# Fitting a minibinder against strands and loops

A protein surface built from β-strands and loops poses a mixed chemical problem. Its nonpolar side chains favor burial, but any polar group covered along with them loses water and needs a new hydrogen-bond partner. Here a 72-residue minibinder faces such a site on a DUF11 domain-containing protein from Erythrobacteraceae. All structures and binding outcomes below are computed, not measured.

Target sequence: MFDHKFVIASMFAASVAFSTPSFAQTTVELQGDVKVVRIVEEAGKRVETYAEPTQVVPGDRLKFTTSYRNGTSELVENFVITNPLPKAVLLTDAGDFEVSVDGGETFGPLESRTVSLPEGGSRPAMLADVEQVRWTIASIAPGASGQVTYFASVR

Starting binder: MLEFKERDRLYAQQEWDEPGSGISYKILYFINPEGRPSIRVEIYDDGELIPRAERELSPEEFRRLVKAARRR

In silico complex, binder last:
Amino acid sequence: MFDHKFVIASMFAASVAFSTPSFAQTTVELQGDVKVVRIVEEAGKRVETYAEPTQVVPGDRLKFTTSYRNGTSELVENFVITNPLPKAVLLTDAGDFEVSVDGGETFGPLESRTVSLPEGGSRPAMLADVEQVRWTIASIAPGASGQVTYFASVR
Amino acid sequence: MLEFKERDRLYAQQEWDEPGSGISYKILYFINPEGRPSIRVEIYDDGELIPRAERELSPEEFRRLVKAARRR
Repeated sequence: MFDHKFVIASMFAASVAFSTPSFAQTTVELQGDVKVVRIVEEAGKRVETYAEPTQVVPGDRLKFTTSYRNGTSELVENFVITNPLPKAVLLTDAGDFEVSVDGGETFGPLESRTVSLPEGGSRPAMLADVEQVRWTIASIAPGASGQVTYFASVR
Repeated sequence: MLEFKERDRLYAQQEWDEPGSGISYKILYFINPEGRPSIRVEIYDDGELIPRAERELSPEEFRRLVKAARRR
């Protein structure tokens, strides 16, 4: 029997370093991370903090981060990152990314997406319909790094 | 950009597992829907795709990498 906290942790490999062949400097290095968002009160103010997701429950908000680094000697242009959402989470926030609600067949702004209804017809897509998110990074200089982020809640 | 199997023309791929872990990856060399040579990296954790990334390659780079990948 899986605990919700272990299901989330097991579905996302947070820190993956590629072991590439010597001359296979053909792509950008990727590293994934997930944190749980906690709101704490400090001096009468609500402050967001980020903790390891060792004990998460339904409704907890998670921050998913994909970090990248251009380890090649060439400028990288139009670098596309696509993250499928783990099945155990729902997207909670809009962001500067495109989405898919159709199994990755198409991507676009959430506002332009529709979901087919079982009885026929369609409805506008909502955050909870999003299955994958996608970023296009215009350029990454040699040796440069960056990150992209989305937020989701545990089902 | 669509999933590889629909609009892309696959020319070569390389696959392998990280020893002693559930992490594996694929490198795919293909022509994208705009007709431009491209490379995609897919990362899997216990057979489940987690992230993927892709970019375009120059024709010379593509030809060289495809030839190398096909000899594996």

In the starting model, the binder's fourth strand pairs with the target's backbone at Val80 and Thr82, while its other strands meet target residues from Val16 to Leu30. Mutations always refer to the binder. Each design is made from, and compared with, the best so far, called the current lead.

## 1. I43L

The I43L mutation is predicted to compromise affinity for the target. Ile43, in the binder's third strand, rests against the target's Phe18 and Leu30; with leucine, no reliable complex emerges. The two residues are equal in size, so the position of the branch may matter in this arrangement.

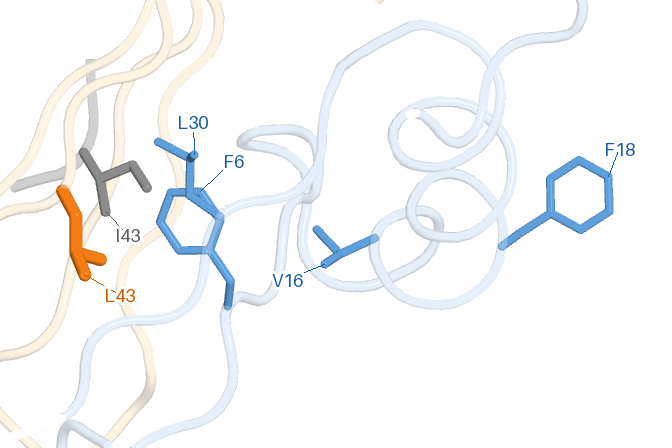
I43L near target Phe6, Val16, Phe18 and Leu30, with the old side chain gray, the new one orange and target residues blue. Throughout, dashed lines are the polar contacts of just the one model drawn; some don't hold up in repeat predictions, and the text doesn't count them.

## 2. M1N + V41A + E48K

After M1N + V41A + E48K, the binder is expected to lose affinity relative to the current lead, and its placement becomes uncertain. Of the replaced residues, only Val41 steadily touches the target, at Thr27. Shrinking it could remove useful packing, but the mutations are not separated here.

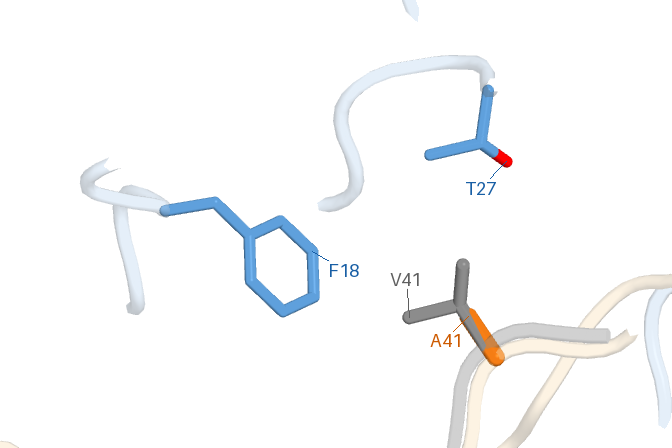
V41A, laid onto the earlier pose, with target Phe18 and Thr27.

## 3. L2D + I23E + A53F

Modeling suggests that, upon L2D + I23E + A53F, the binder loses affinity. Ile23 lies against target Val16 and Ala53 against target Phe79, while Leu2 has no steady partner. The variant finds no dependable pose. A charge beside valine or a bulky ring in alanine's space could each be responsible.

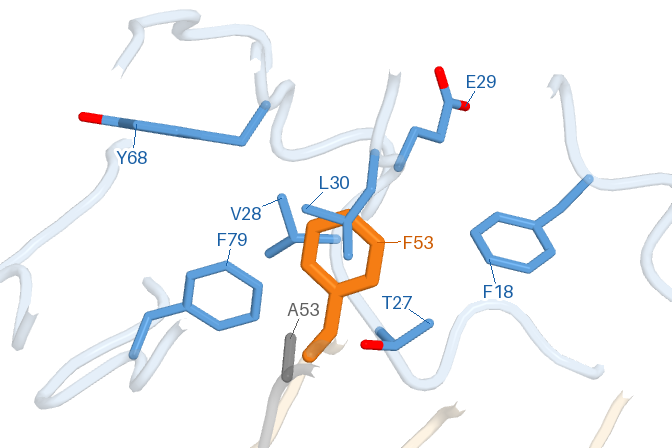
A53F, laid onto the earlier pose, among target Phe18, Thr27, Val28, Glu29, Leu30, Tyr68 and Phe79.

## 4. E48A

E48A yields a binder predicted to grip the target less firmly than the current lead, with no trustworthy pose. Glu48, in the fourth strand, makes no lasting target contact, so the contacts do not explain this loss.

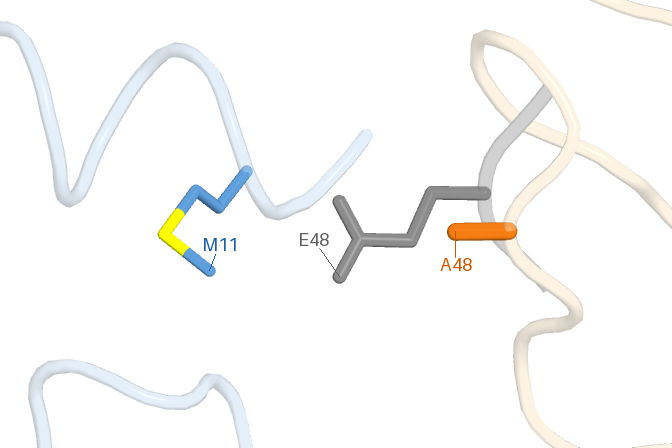
E48A, laid onto the earlier pose, with target Met11.

## 5. L2V + I39V + I43M

Together, L2V + I39V + I43M lower predicted affinity and leave the binding geometry unresolved. Binder Leu2 has no regular contact, Ile39 only grazes target Thr26, and Ile43 sits against target Phe18 and Leu30. Flexible methionine may fill that space poorly, although its effect is not isolated.

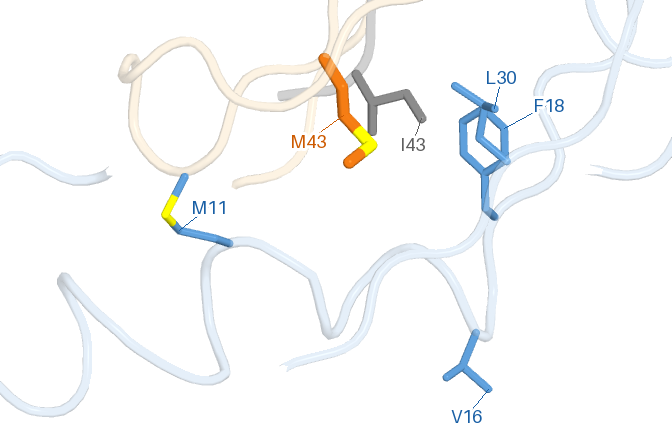
I43M with target Met11, Val16, Phe18 and Leu30.

## 6. R52S

After R52S, the binder shows a predicted gain in affinity and becomes the current lead. Arg52, in the fourth strand, leans on target Thr82 and hydrogen-bonds to Gln132, but it also brings positive charge close to the target's Arg134. Serine keeps only the backbone hydrogen bond with Thr82, and binder Leu49 now meets target Pro84. Relief from repulsion, together with the new packing, plausibly outweighs the lost contacts.

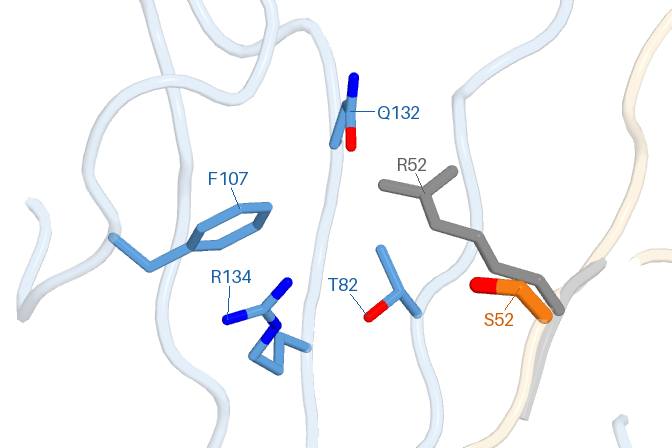
R52S with target Thr82, Phe107, Gln132 and Arg134.

## 7. S52T

Modeling suggests that, upon S52T, the binder loses much of its affinity. Ser52 pairs with the backbone of target Thr82, whereas the threonine variant has no convincing pose. Threonine normally suits strands, so its added methyl group may be awkward in this particular arrangement.

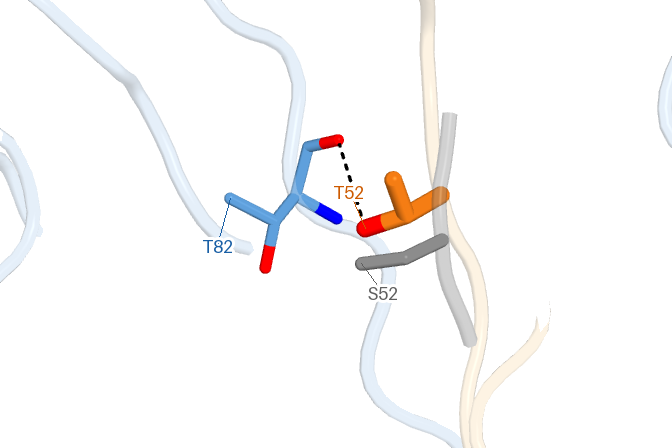
S52T beside target Thr82.

## 8. S52E

S52E yields a binder predicted to grip far less firmly. The pairing of binder Ser52 with target Thr82 gives way to an uncertain placement. An acid might seem a natural partner for the target's Arg134, but reversing the original charge does not help here.

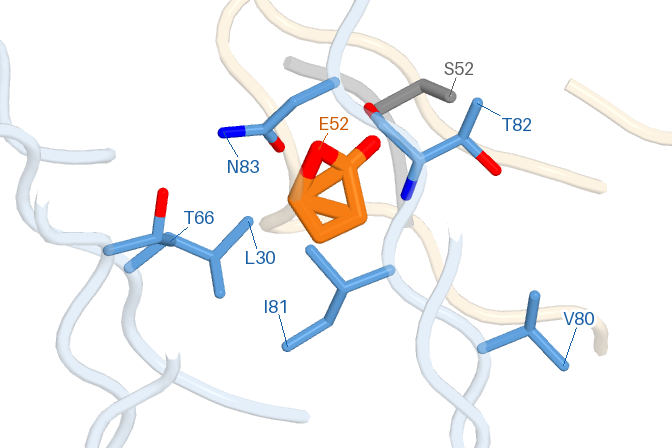
S52E, laid onto the earlier pose, with target Leu30, Thr66, Val80, Ile81, Thr82 and Asn83.

## 9. P51A

The P51A mutation greatly boosts predicted affinity, and this design becomes the current lead. Pro51 presses against target Phe18; alanine merely brushes Phe18, Thr82, Asn83 and Pro84. The binder repositions, and its Glu54 stops packing against target Val80. Since these contacts hardly account for the gain, the backbone is a likelier cause: proline restricts strand geometry and lacks an amide hydrogen, so its removal may let the fourth strand settle.

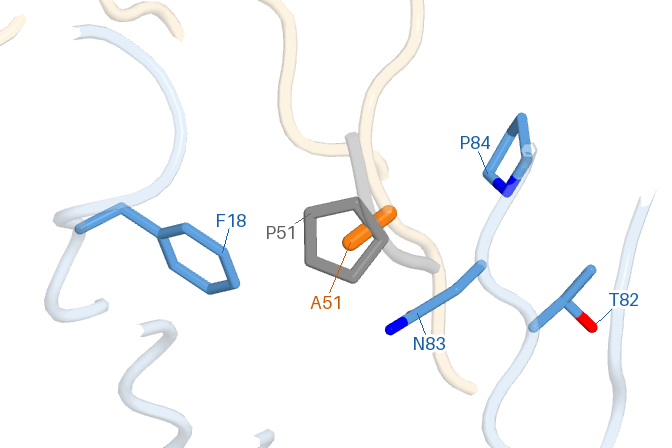
P51A with target Phe18, Thr82, Asn83 and Pro84.

## 10. E54L

After E54L, the binder shows a large predicted loss in affinity. Both residues make the same backbone hydrogen bond with target Val80, but the pose moves and binder Ala53 parts from target Ile81. Leucine gains no packing in return, suggesting that this position offers little to a nonpolar side chain.

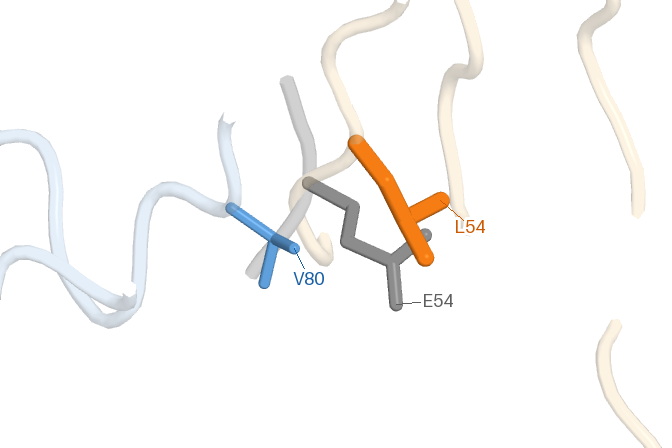
E54L beside target Val80.

## 11. Y25R + E54L + E61K

Modeling suggests that, upon Y25R + E54L + E61K, affinity falls steeply. Binder Tyr25 hydrogen-bonds to the backbone of target Ser19 and touches Pro21; arginine lies against Phe18 instead. In the helix, Lys61 removes a like-charge pairing with target Glu74 but scarcely reaches it. Leu54 keeps its backbone bond.

In the shifted pose, binder Ile43 gains target Leu30 and Arg55 bonds to target Thr26, while Ala53 again loses Ile81. E54L alone is already costly and could explain the result.

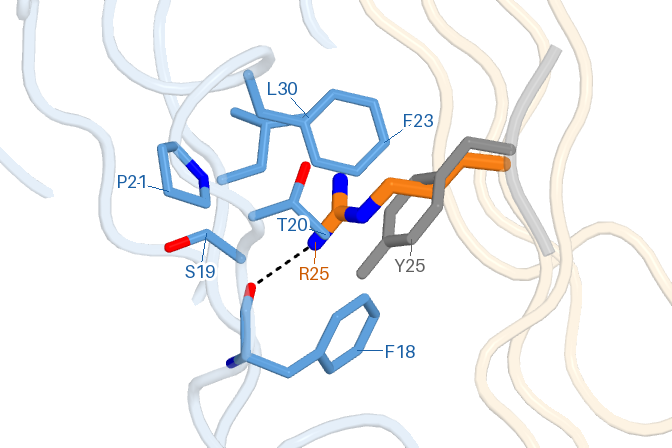
Y25R with target Phe18, Ser19, Thr20, Pro21, Phe23 and Leu30.

## 12. S52T

S52T, now on the Ala51 background, yields a binder predicted to grip less firmly. The backbone bond to target Thr82 survives, but the binder shifts and its Ala53 leaves target Ile81. The penalty is milder than with Pro51, suggesting that threonine's fit depends on its neighbors.

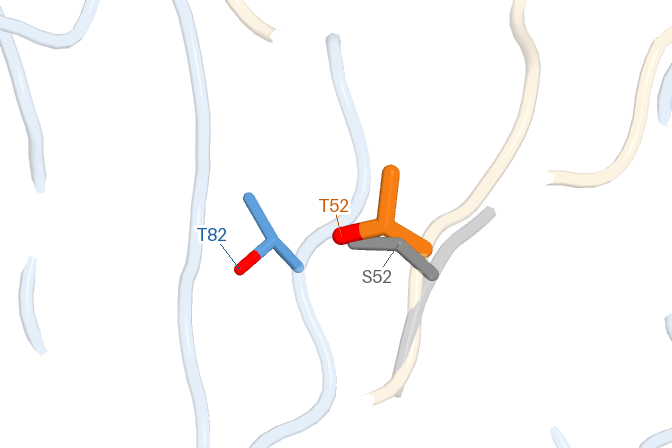
S52T with target Thr82.

## 13. K26L + S52T + R72Q

The combination K26L + S52T + R72Q leaves predicted affinity about unchanged, so the current lead stays. Binder positions 26 and 72 have no steady target contact before or after. Thr52 still bonds to target Thr82, and Ala53 again loses target Ile81. The other mutations appear to offset threonine's cost, though the contacts do not show how.

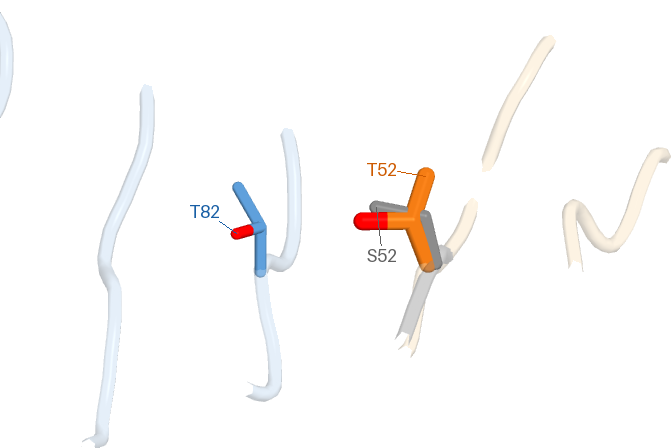
S52T next to target Thr82.

## 14. I39Q + I43L + S52T

After I39Q + I43L + S52T, the binder shows a predicted gain in affinity, and all three mutations enter the current lead. Ile39 only skims target Gln25, whereas glutamine hydrogen-bonds to the backbone of Thr26 and lies against Thr27. Binder position 43 exchanges target Phe18 for Leu30 and Gln31, and Thr52 maintains the strand pairing.

As the pose shifts, binder Tyr25 bonds to the backbone of target Leu30, and binder Ile27 and Val41 meet target Thr27, although Arg55 loses target Phe79. I43L and S52T each fare poorly alone in earlier designs, so context probably matters; no single mutation can take the credit.

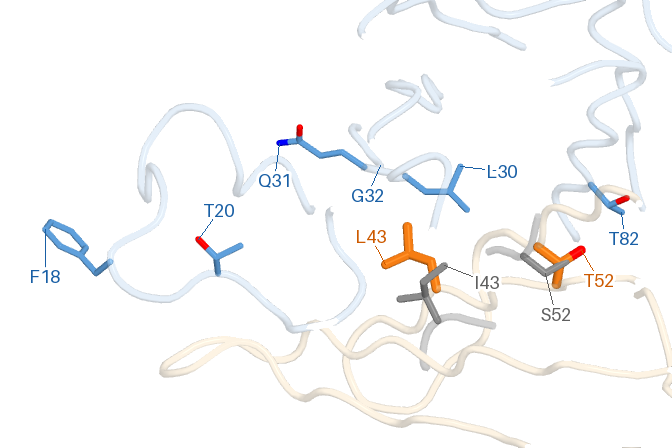
S52T and I43L with target Phe18, Thr20, Leu30, Gln31, Gly32 and Thr82.

## 15. G20N + E61R + R72Q

Modeling suggests that, upon G20N + E61R + R72Q, the binder roughly retains its affinity, and the mutations are not kept. Arg61 replaces repulsion from target Glu74 with packing and a salt bridge, while loop positions 20 and 72 stay out of steady contact. Binder Trp16, however, loses target Pro21. That may cancel the benefit, or the salt bridge may be worth little in competition with water.

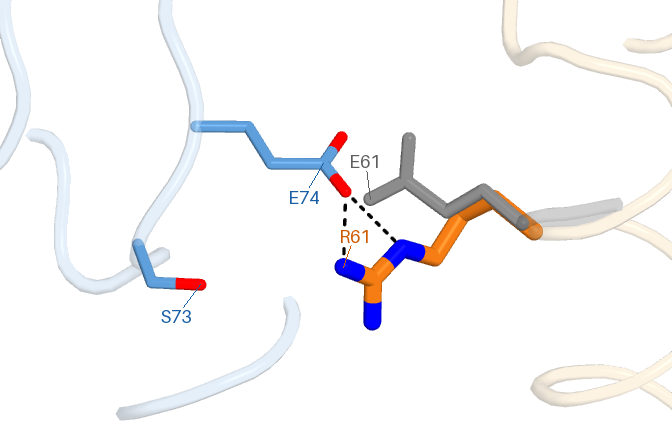
E61R with target Ser73 and Glu74.

## 16. Q39N + I50V + E61R

Q39N + I50V + E61R yields a binder predicted to grip far less firmly, with no reliable pose. In the lead, Gln39 engages target Thr26 and Thr27, Ile50 lightly touches target residues 82–84, and Glu61 sits near target Glu74. Since E61R is tolerated in design 15, suspicion falls on the shortened side chains. Asparagine may not reach the backbone that glutamine does.

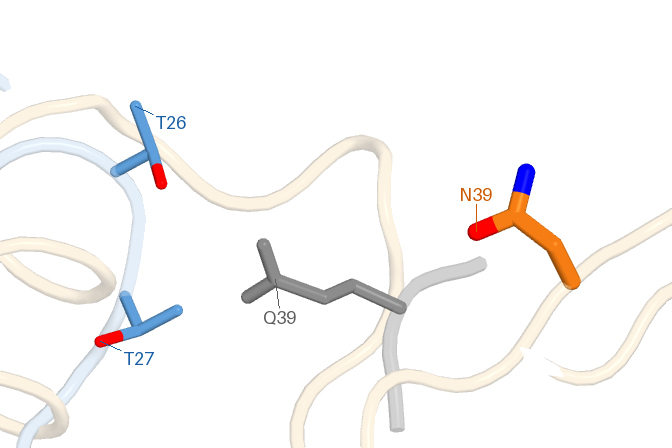
Q39N, laid onto the earlier pose, with target Thr26 and Thr27.

## 17. R55A

The R55A mutation severely compromises predicted affinity. Arg55, in the fourth strand, hydrogen-bonds to the backbone of target Thr26 and rests on Val76; alanine touches Phe79 instead. The binder shifts, its Trp16 and Ile27 lose target Phe23, and its Tyr25 loses the bond to target Leu30. Arginine's long reach thus seems to steady the wider interface.

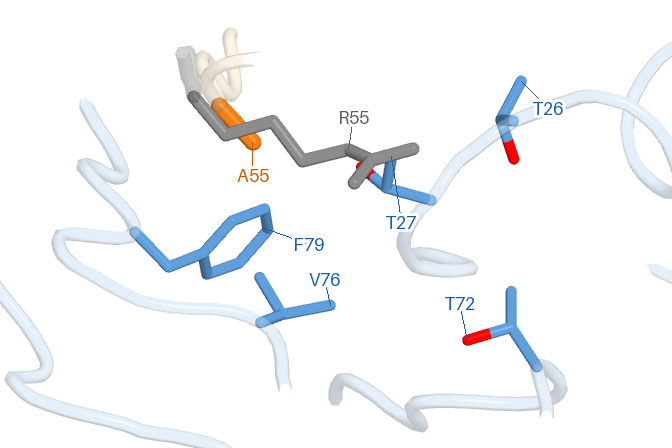
R55A with target Thr26, Thr27, Thr72, Val76 and Phe79.

## 18. Q14V

After Q14V, the binder shows predicted parity with the current lead, which stays in place. Gln14, in the first strand, only grazes target Ser22 and Phe23, and valine makes no steady contact. So marginal an interaction appears dispensable.

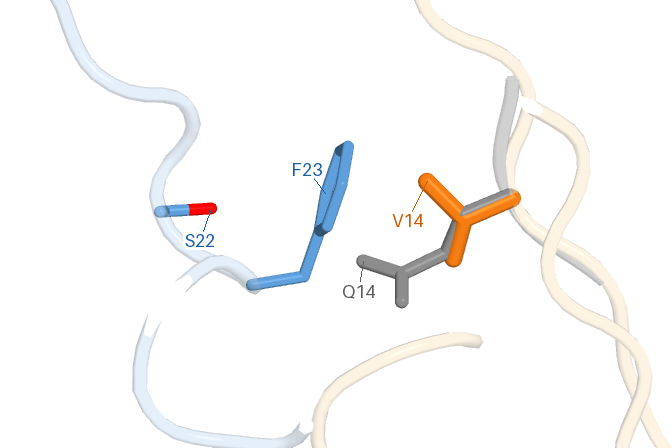
Q14V with target Ser22 and Phe23.

## What the target asks of a binder

Design 14 is the best overall, carrying I39Q + I43L + P51A + R52T relative to the start. Its predicted binding is far better than the starting binder's, and its interface is modeled with confidence.

Final binder: MLEFKERDRLYAQQEWDEPGSGISYKILYFINPEGRPSQRVELYDDGELIATAERELSPEEFRRLVKAARRR

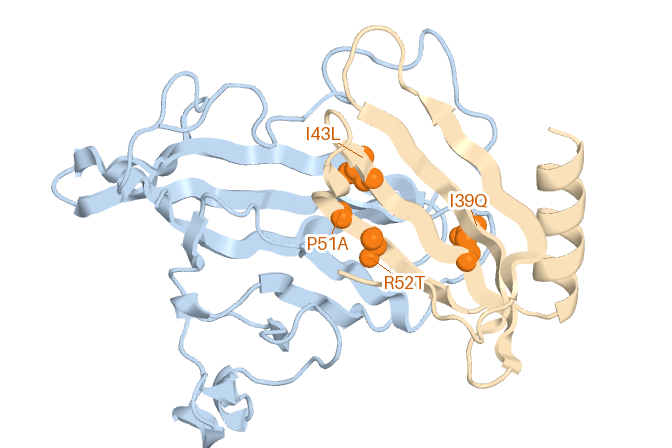
The final complex, with the target pale blue, the binder pale orange and side chains that differ from the start as orange spheres.

The predictions favor a binder strand whose positions 52 and 54 pair with the backbone of target Thr82 and Val80. It does best with alanine at 51, serine or (in suitable company) threonine at 52, and glutamate at 54. Between the paired residues, small Ala53 nestles against target Leu30, Phe79 and Ile81.

Beside that strand, the models favor aromatic and aliphatic cover: binder Trp16, Tyr25 and Ile27 on target Phe23, and Val41 and Leu43 on target Leu30. Long hydrogen-bond donors, Arg55 and probably Gln39, secure the backbone of target Thr26.

The predictions disfavor proline at binder position 51, long charged side chains at 52, leucine at 54 and truncation of Arg55. They also caution against judging a residue apart from its neighbors, since a mutation that hurts in one pose can belong to the best design in another.